Designing a nanobody against the oxidative damage protection protein of Pseudomonadota

Target, the oxidative damage protection protein: MHTKIMCQHLGSLQTRFDEPPYPGKIGKVVLQYISQEAWQLWLEEQTKLINENRLSPLEHDDRKQLEQKLIHYLGLAGYLDEIQQK

Starting nanobody, numbered sequentially along its chain: EVQLQASGGGLVQAGGSLRLSCAASRSLSSFYLAGWYRQAPGKQRELVASISYQGYTKYPDSVKGRFAISRDNAENTVYLQMNSLKPEDTAVYYCNTEDEDEEEFWGQGTQVTVSS

Predicted structure:
């Protein structure tokens, strides 16, 4: 049984998540709008960002910086604003 | 409220191994970070291992290569595998987590004693 969604990043039907791949509000938005395939592309981009900027995902400020890049990369700002307004 | 239960400590000879467990009352998928700290008498609490939601890990040089942190979502537990133990590893070990609101939760400690 393969469940598909219209992935808002890739613009096509792709594999949906069964569980959020990230905690909190970001995870909820990704579960609803973003495919596994798009998330994998983000993980590859995240690795580049970590290496290029010498970031540590375990440090609070660096994690927040990576989260902003995630939001930009996958185009989540509008969806996150909708959750906050509700 | 999140409850963390640390266990697995005890007395072990130098060169031995122990595996600490930290069972969480809430799903591990709710936390950005989990970690282990230790505190020996008269010393400040120090980081021993941390693991991010995505599996990135960090260790201080004093334990790198000997200790390994992991998580098991099916058991809702964070582990610390401690190998090649030394007397200087003797301490109370504490686990902690940090949630999406950056609130930290701490478990009660478990005593690890390494005899020479």
């Amino acid at each position: 049984m393969h469940t598909k969604i219209m992935c808002q990043h890739l613009g096509s039907l792709q594999t949906r998540f069964d569980e959020p791949p990230y905690p909190g509000k970001i995870g909820k938005v990704v579960l609803q709008y973003i495919s596994q395939e798009a998330w994998q592309l983000w993980l590859e981009e995240q690795t580049k960002l970590i290496n290029e900027n010498r970031l540590s995902p375990l440090e609070h400020d660096d994690r927040k910086q990576l989260e902003q890049k995630l939001i930009h990369y996958l185009g989540l700002a509008g969806y996150l604003d909708e959750i906050q307004q509700k | 409220e999140v409850q963390l239960q640390a266990s697995g400590g005890g007395l072990v000879q130098a060169g031995g191994s122990l595996r600490l467990s930290c069972a969480a009352s809430r799903s591990l998928s709710s936390f950005y970070l989990a970690g282990w700290y230790r505190q020996a008498p008269g010393k400040q609490r120090e980081l021993v291992a941390s693991i991010s939601y995505q599996g990135y890990t960090k260790y201080p040089d004093s334990v790198k290569g000997r200790f390994a942190i992991s998580r098991d979502n099916a058991e809702n537990t964070v582990y610390l595998q401690m190998n090649s133990l030394k007397p200087e590893d003797t301490a109370v070990y504490y686990c902690n987590t940090e949630d999406e609101d950056e609130e930290e939760f701490w478990g009660q400690g478990t005593q690890v004693t390494v005899s020479s």

The structures and binding effects described here may be plausible, but all are computed rather than measured.

Trial 1. What's the predicted binding verdict on the nanobody mutations S52A and E102G?

Result: Unfavorable, with weaker predicted binding than the parent, meaning the best design so far. In the parent, S52 in CDR2 rests against target L58, while E102 in CDR3 hydrogen-bonds to target H60 and forms a salt bridge with target K64. The mutations remove a hydroxyl and a charged side chain, but the variant cannot be placed reliably, so the cause is unclear.

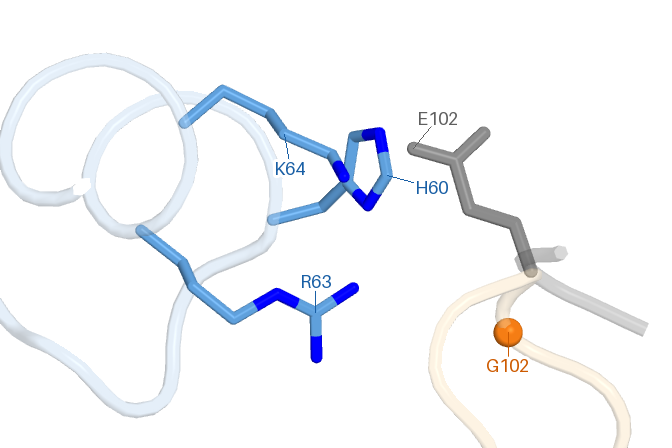
E102G is shown with the old side chain in gray, the new residue in orange and target H60, R63 and K64 in blue. Throughout, dashed lines are the polar contacts of just the one model drawn; the text follows the consensus of the predictions, so the two can differ.

Trial 2. Does Y32F with T57P improve predicted binding, or is the pair a liability?

Result: It's a liability. The parent's Y32, in CDR1, lies against target Y22, P23 and R63 and hydrogen-bonds to target E67, while T57 only grazes target L58. Phenylalanine cannot make that bond, and proline may distort CDR2, but no dependable model of the complex emerges to test either idea.

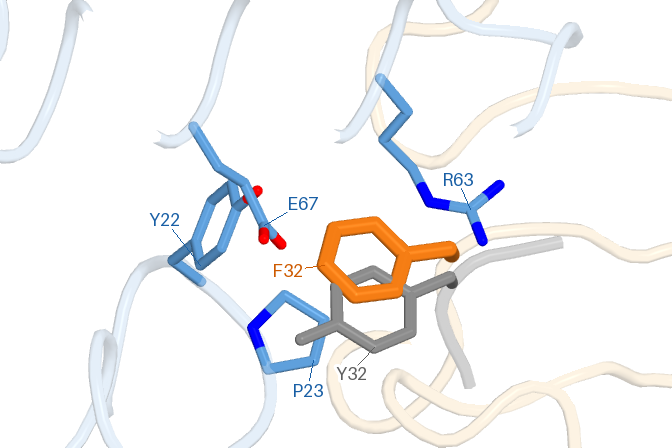
Y32F beside target Y22, P23, R63 and E67.

Trial 3. Do Q54E and E102G leave the target bound more firmly in the model than the parent does?

Result: Yes, more firmly, and this variant becomes the parent. E54 keeps the hydrogen bond that glutamine makes to target Q46. G102 gives up the bonds to target H60 and K64, but the backbone of nanobody E100 now hydrogen-bonds to target K64, and nanobody Y56 to target Q46. These gains may outweigh the loss, though neither mutation is tested alone here.

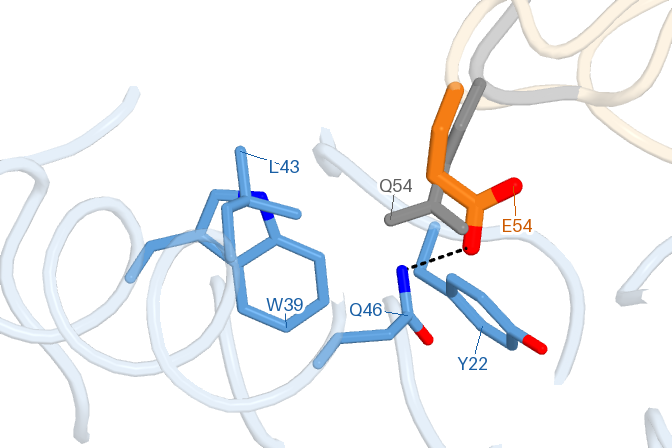
Q54E beside target Y22, W39, L43 and Q46.

Trial 4. Is binding predicted to be tighter or looser after E54V and E98Y?

Result: Much looser. In the parent, E54 hydrogen-bonds to target Q46 and E98 forms a salt bridge with target R63. Valine has no polar group and tyrosine no negative charge, so losing either interaction could matter. This remains an inference, since the variant's position on the target is uncertain.

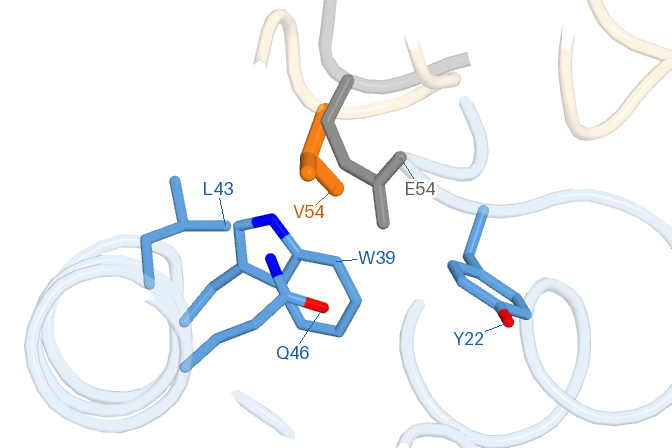
E54V with target Y22, W39, L43 and Q46.

Trial 5. How would you classify the effect of L33V on computed affinity: enhancing, neutral or detrimental?

Result: Strongly enhancing, and L33V joins Q54E and E102G in the parent. Both leucine and valine at this CDR1 position touch target L58. With valine, nanobody S50 and Y56 also close in on that leucine, and the backbone of nanobody D99 hydrogen-bonds to target R63. Hydrogen bonds from Y53 to the target P20 backbone and from Y56 to target Q46 disappear. The shorter hydrophobic side chain probably lets its neighbors settle more snugly around target L58.

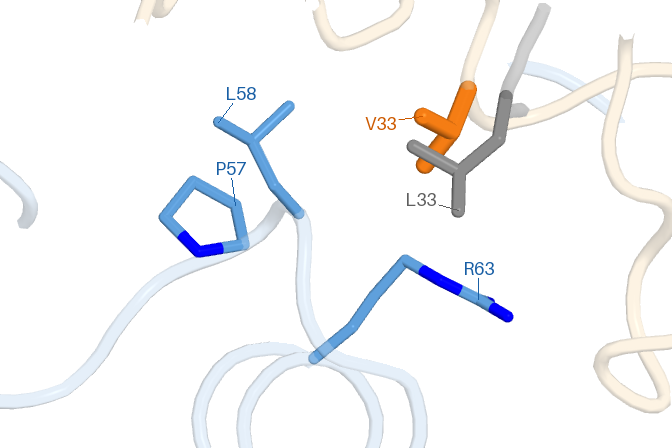
L33V beside target P57, L58 and R63.

Trial 6. What are Y53W and D99G likely to do to binding?

Result: They are predicted to diminish it greatly. Like tyrosine, W53 lies along target P21, Y22 and P23, and it adds a hydrogen bond to the target P21 backbone. G99 keeps the backbone bond to target R63. However, nanobody S50 and Y56 lose contact with target L58 as S52 gains it. A bulkier ring or a more flexible CDR3 may disturb the fit by more than a new hydrogen bond repays.

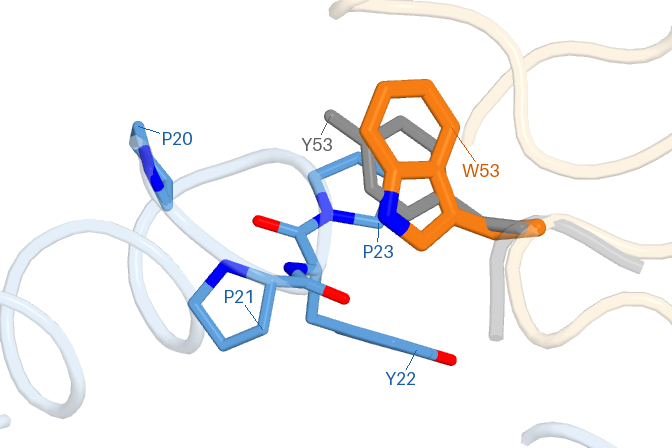
Y53W beside target P20, P21, Y22 and P23.

Trial 7. What's the predicted binding verdict on I51F with G102T?

Result: Unfavorable, with much weaker binding expected. Nanobody residue 51 only brushes target L58 in either form, while T102 sits more closely against target H60 than glycine does. Y53 regains its bond to the target P20 backbone, but S50 and Y56 leave target L58 and D99 loses its bond to target R63. Added bulk at either site may shift the nanobody.

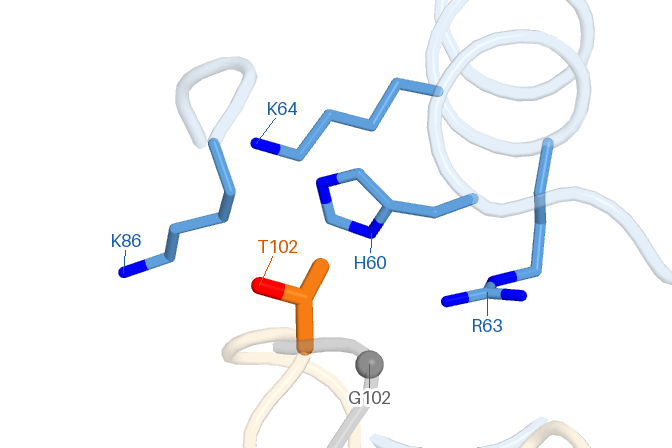
G102T with target H60, R63, K64 and K86.

Trial 8. Does Y32F alone improve predicted binding, or is it a liability?

Result: It's a serious liability. F32 touches target Y22, P23 and R63 just as tyrosine does, although S52 replaces S50 and Y56 against target L58. Only a hydroxyl is removed, which suggests that a polar tip suits the charged surroundings of target R63 and E67. This parent lacks the starting design's hydrogen bond to target E67, however, so the direct contacts do not explain the size of the loss.

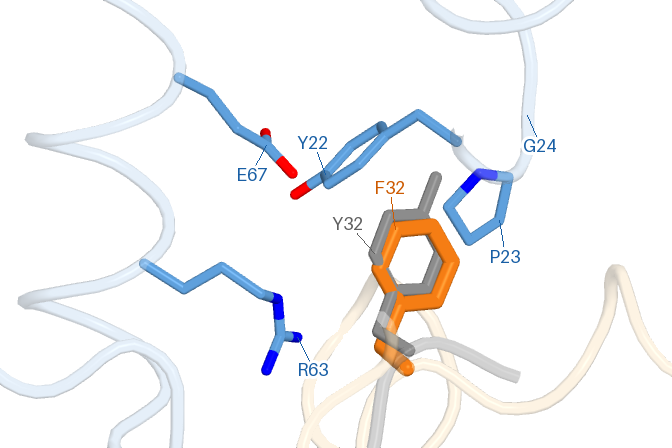
Y32F among target Y22, P23, G24, R63 and E67.

Trial 9. Would you expect V33Q and Y53F to leave the target bound more firmly than the parent does?

Result: No, far less firmly in the model. Q33 still meets target L58, and F53 still lines target P21, Y22 and P23. Elsewhere, nanobody Y56 and K58 lose hold of target L58, and D99 loses its bond to target R63. A longer, polar glutamine may be a poor neighbor for leucine, but the missing hydroxyl at position 53 could also contribute.

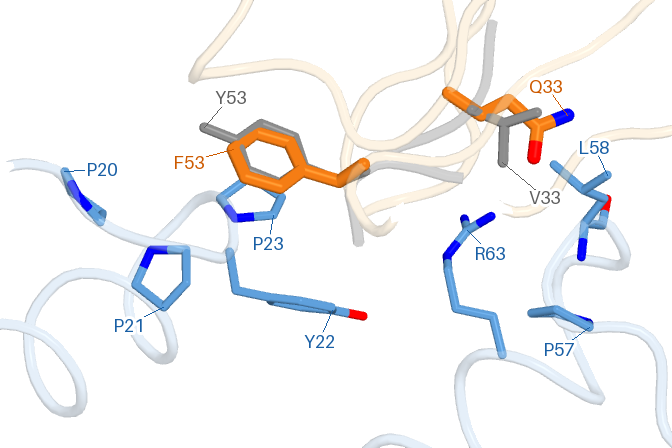
Y53F and V33Q with target P20 to P23, P57, L58 and R63.

Trial 10. Tighter or looser predicted binding after Y53M?

Result: Much looser. M53 reaches target Y22 and P23 but loses tyrosine's contact with target P21. Nanobody E54 also parts from target L43, and S50 and Y56 from target L58. Aromatic rings stack well against prolines, and a narrow, flexible methionine probably covers this proline-rich loop less well.

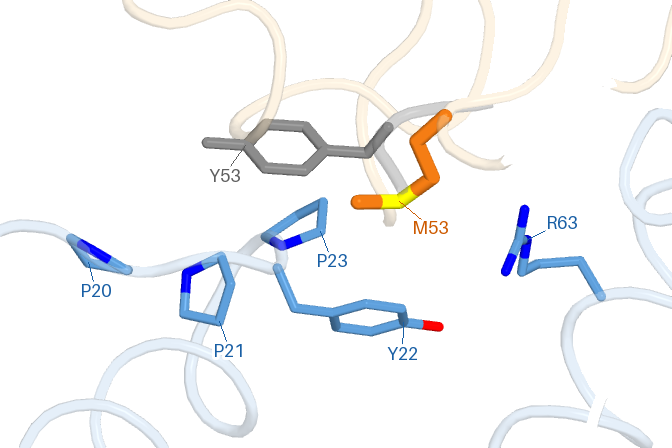
Y53M with target P20 to P23 and R63.

Trial 11. Is the effect of S29L and G102H on computed affinity enhancing, neutral or detrimental?

Result: Strongly detrimental. Nanobody residue 29 stays at the fringe near target P23, while H102 rests against target H60 and K64, where glycine offers little. New salt bridges join E54 to target R63 and K58 to target E59. These apparently fail to offset the costs, which may include S50 and Y56 leaving target L58 and D99 losing its bond to target R63.

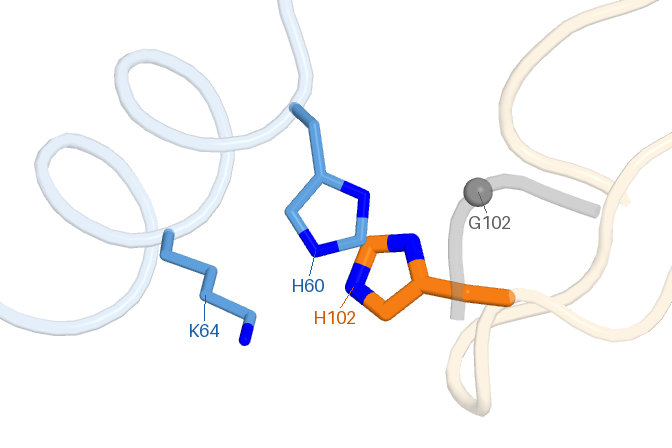
G102H beside target H60 and K64.

Trial 12. What's Y53K likely to do to binding?

Result: It is expected to diminish it sharply. The parent's ring covers target P21, Y22 and P23, whereas lysine brings a flexible, charged chain to that largely nonpolar surface. This mismatch is a plausible cause, but the predicted complex is too uncertain to show the new contacts.

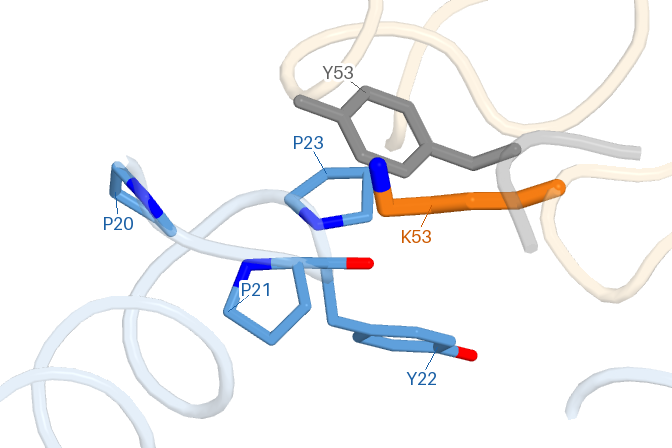
Y53K with target P20, P21, Y22 and P23.

Trial 13. What's the predicted binding verdict on E54Q, which restores the starting residue?

Result: Unfavorable, with weaker modelled binding. Both side chains hydrogen-bond to target Q46, but glutamine leans on target Y22 where glutamate leans on target L43. This single mutation shows that the model prefers glutamate in the current parent. Since the two are nearly the same size, the charge or the altered packing may be responsible.

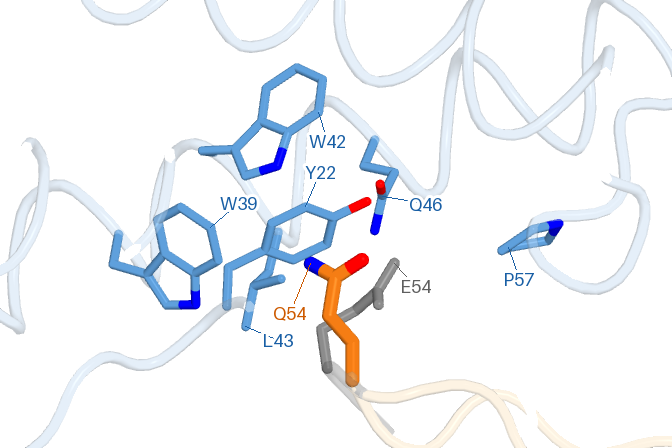
E54Q among target Y22, W39, W42, L43, Q46 and P57.

Trial 14. Do S29I and D101L improve predicted binding, or are they a liability?

Result: They're a liability. Before and after, nanobody residue 29 only skims target P23 and residue 101 only skims target H60. Meanwhile, S50 loses contact with target L58. The new hydrophobic side chains seem to find nothing to bury themselves against, so polar residues may suit these edges better.

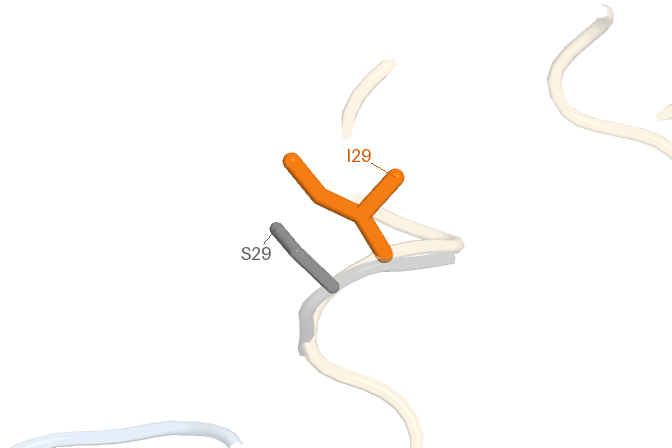
S29I, with no target residue close enough to be drawn.

Trial 15. Compared with the parent, do Y32L and Y53F leave the target bound more firmly in the model?

Result: No, less firmly. L32 retains contact with target Y22, P23 and R63. F53 keeps target Y22 but trades target P21 and P23 for W39 and R63, while nanobody S50 and Y56 leave target L58. E54 gains a salt bridge with target R63 and loses target L43. The tyrosine hydroxyls may help hold the parent's arrangement, but the two mutations cannot be judged separately.

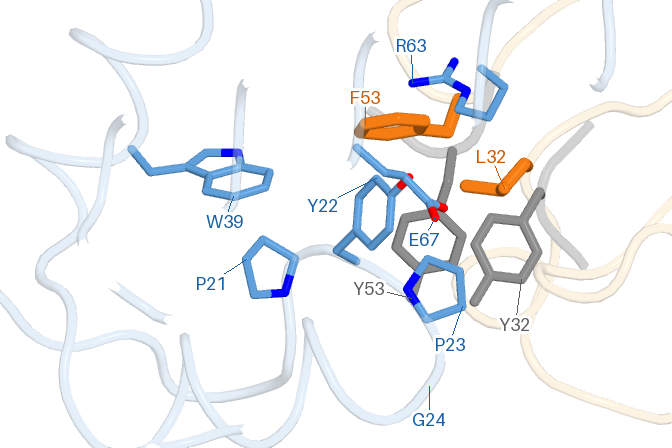
Y32L and Y53F with target P21 to G24, W39, R63 and E67.

Trial 16. Is modelled binding tighter or looser after Y53V?

Result: Far looser. Like methionine, V53 touches target Y22 and P23 but not P21. Nanobody S50 and Y56 again lose target L58, and D99 loses its bond to target R63. Valine is probably too short to span the loop, which suggests that hydrophobic character alone is not enough here.

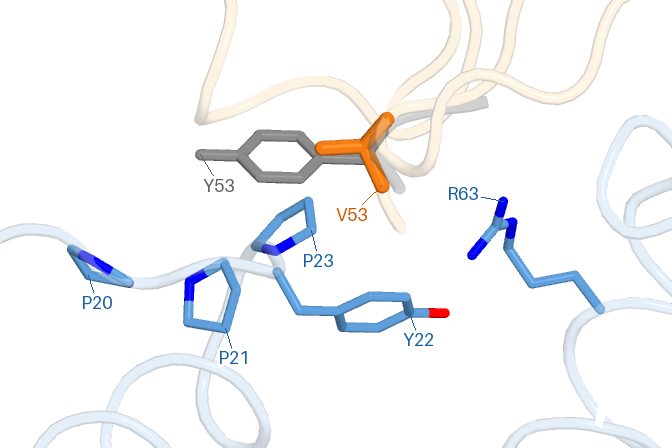
Y53V with target P20 to P23 and R63.

Trial 17. How do F31A and Y53I rate for computed affinity: enhancing, neutral or detrimental?

Result: Strongly detrimental. F31 makes only glancing contact with target P23, and A31 has no lasting contact at all. I53 keeps target Y22 and P23 but misses P21, and nanobody S50 slips off target L58. This fits the other nonaromatic replacements at position 53, although removing the F31 ring could also unsettle CDR1.

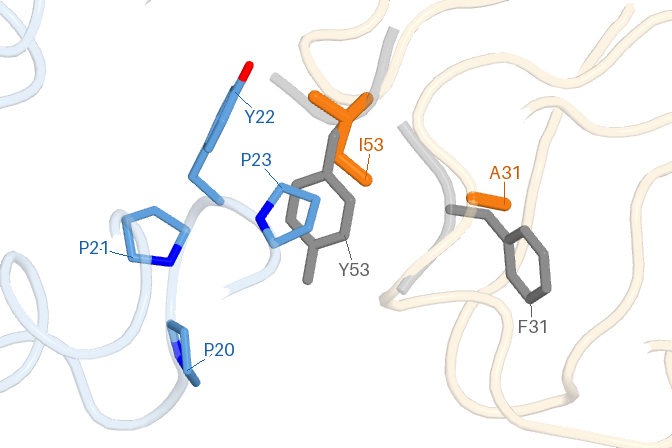
Y53I and F31A with target P20, P21, Y22 and P23.

Trial 18. What is Y53V together with Y56G likely to do to binding?

Result: It is predicted to diminish it greatly. In the parent, Y53 covers target P21, Y22 and P23, and Y56 covers target I50, P57 and L58. With both rings gone, no trustworthy placement is found. Y53V is already very costly alone, so the share due to Y56G is unknown.

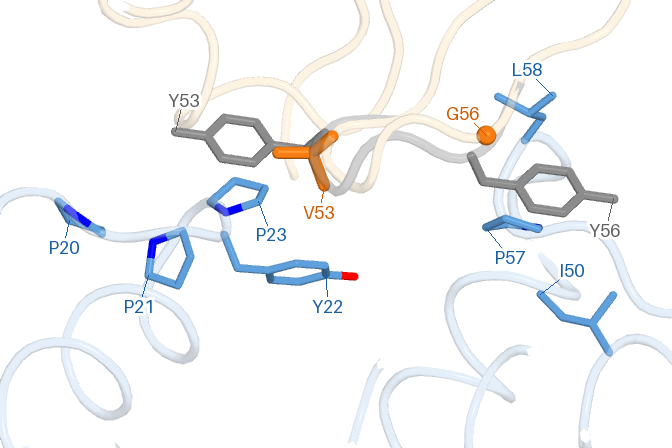
Y53V and Y56G with target P20 to P23, I50, P57 and L58.

Trial 19. What's the predicted binding verdict on Y32W with Y56F?

Result: Unfavorable, with weaker binding expected. W32 keeps tyrosine's contacts, reaches target G24 and hydrogen-bonds to target Y22 and E67. F56 holds target I50 and P57 but exchanges target L58 for Q46. Losing the leucine contact may outweigh the gains, or tryptophan may fit less comfortably than its contacts suggest.

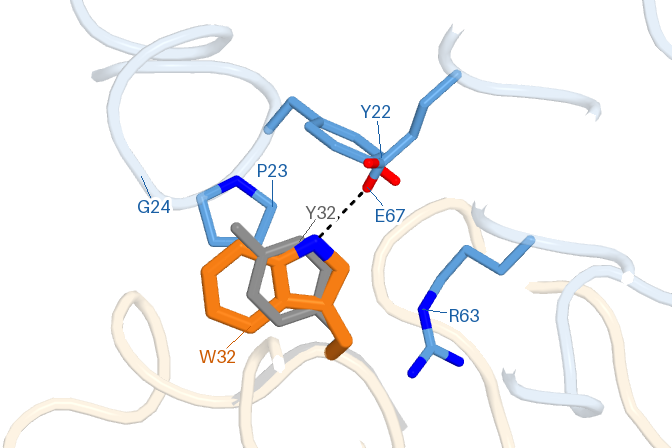
Y32W among target Y22, P23, G24, R63 and E67.

The best design overall is the parent made in trial 5, carrying L33V, Q54E and E102G: EVQLQASGGGLVQAGGSLRLSCAASRSLSSFYVAGWYRQAPGKQRELVASISYEGYTKYPDSVKGRFAISRDNAENTVYLQMNSLKPEDTAVYYCNTEDEDGEEFWGQGTQVTVSS

It is predicted to bind far better than the starting nanobody, with moderate confidence in the modelled interface.

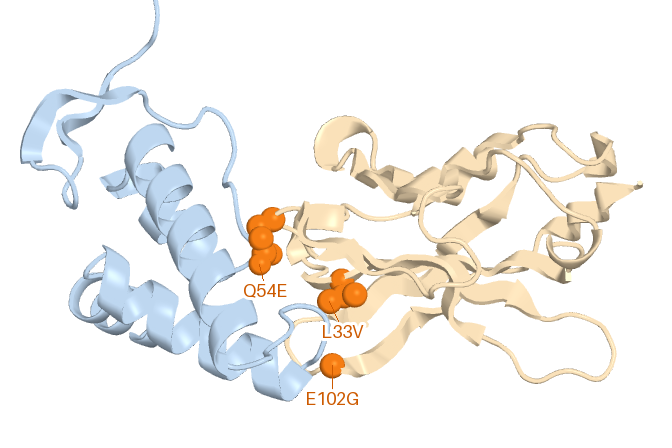
The whole final complex, with the target in pale blue, the nanobody in pale orange and the side chains that differ from the start as orange spheres.

The predictions favor a binder that covers the target's proline-rich loop and closes around its L58. On the loop side, they favor tyrosine at nanobody position 53, against target P21, Y22 and P23, and at position 32, against target Y22, P23 and R63. Around target L58, they favor a compact valine at position 33, supported by nanobody S50, K58 and Y56, whose ring also covers target I50 and P57.

Among the polar contacts, the predictions prefer glutamate to glutamine at position 54, beside target L43 and Q46. In the favored CDR3, the D99 backbone bonds to target R63, while E100 bonds through its backbone to target H60 and pairs with target K64. Glycine at position 102 is compatible with this arrangement, though its own contribution is never isolated.

The predictions argue against replacing Y53 with a nonaromatic residue or removing the Y32 hydroxyl. Less directly, because these mutations come in pairs, they discourage bulk at position 102 and hydrophobic residues at the fringe. Many poorer variants gain a hydrogen bond or salt bridge while losing part of the packing around target L58, so the predictions favor preserving that fit over adding polar contacts.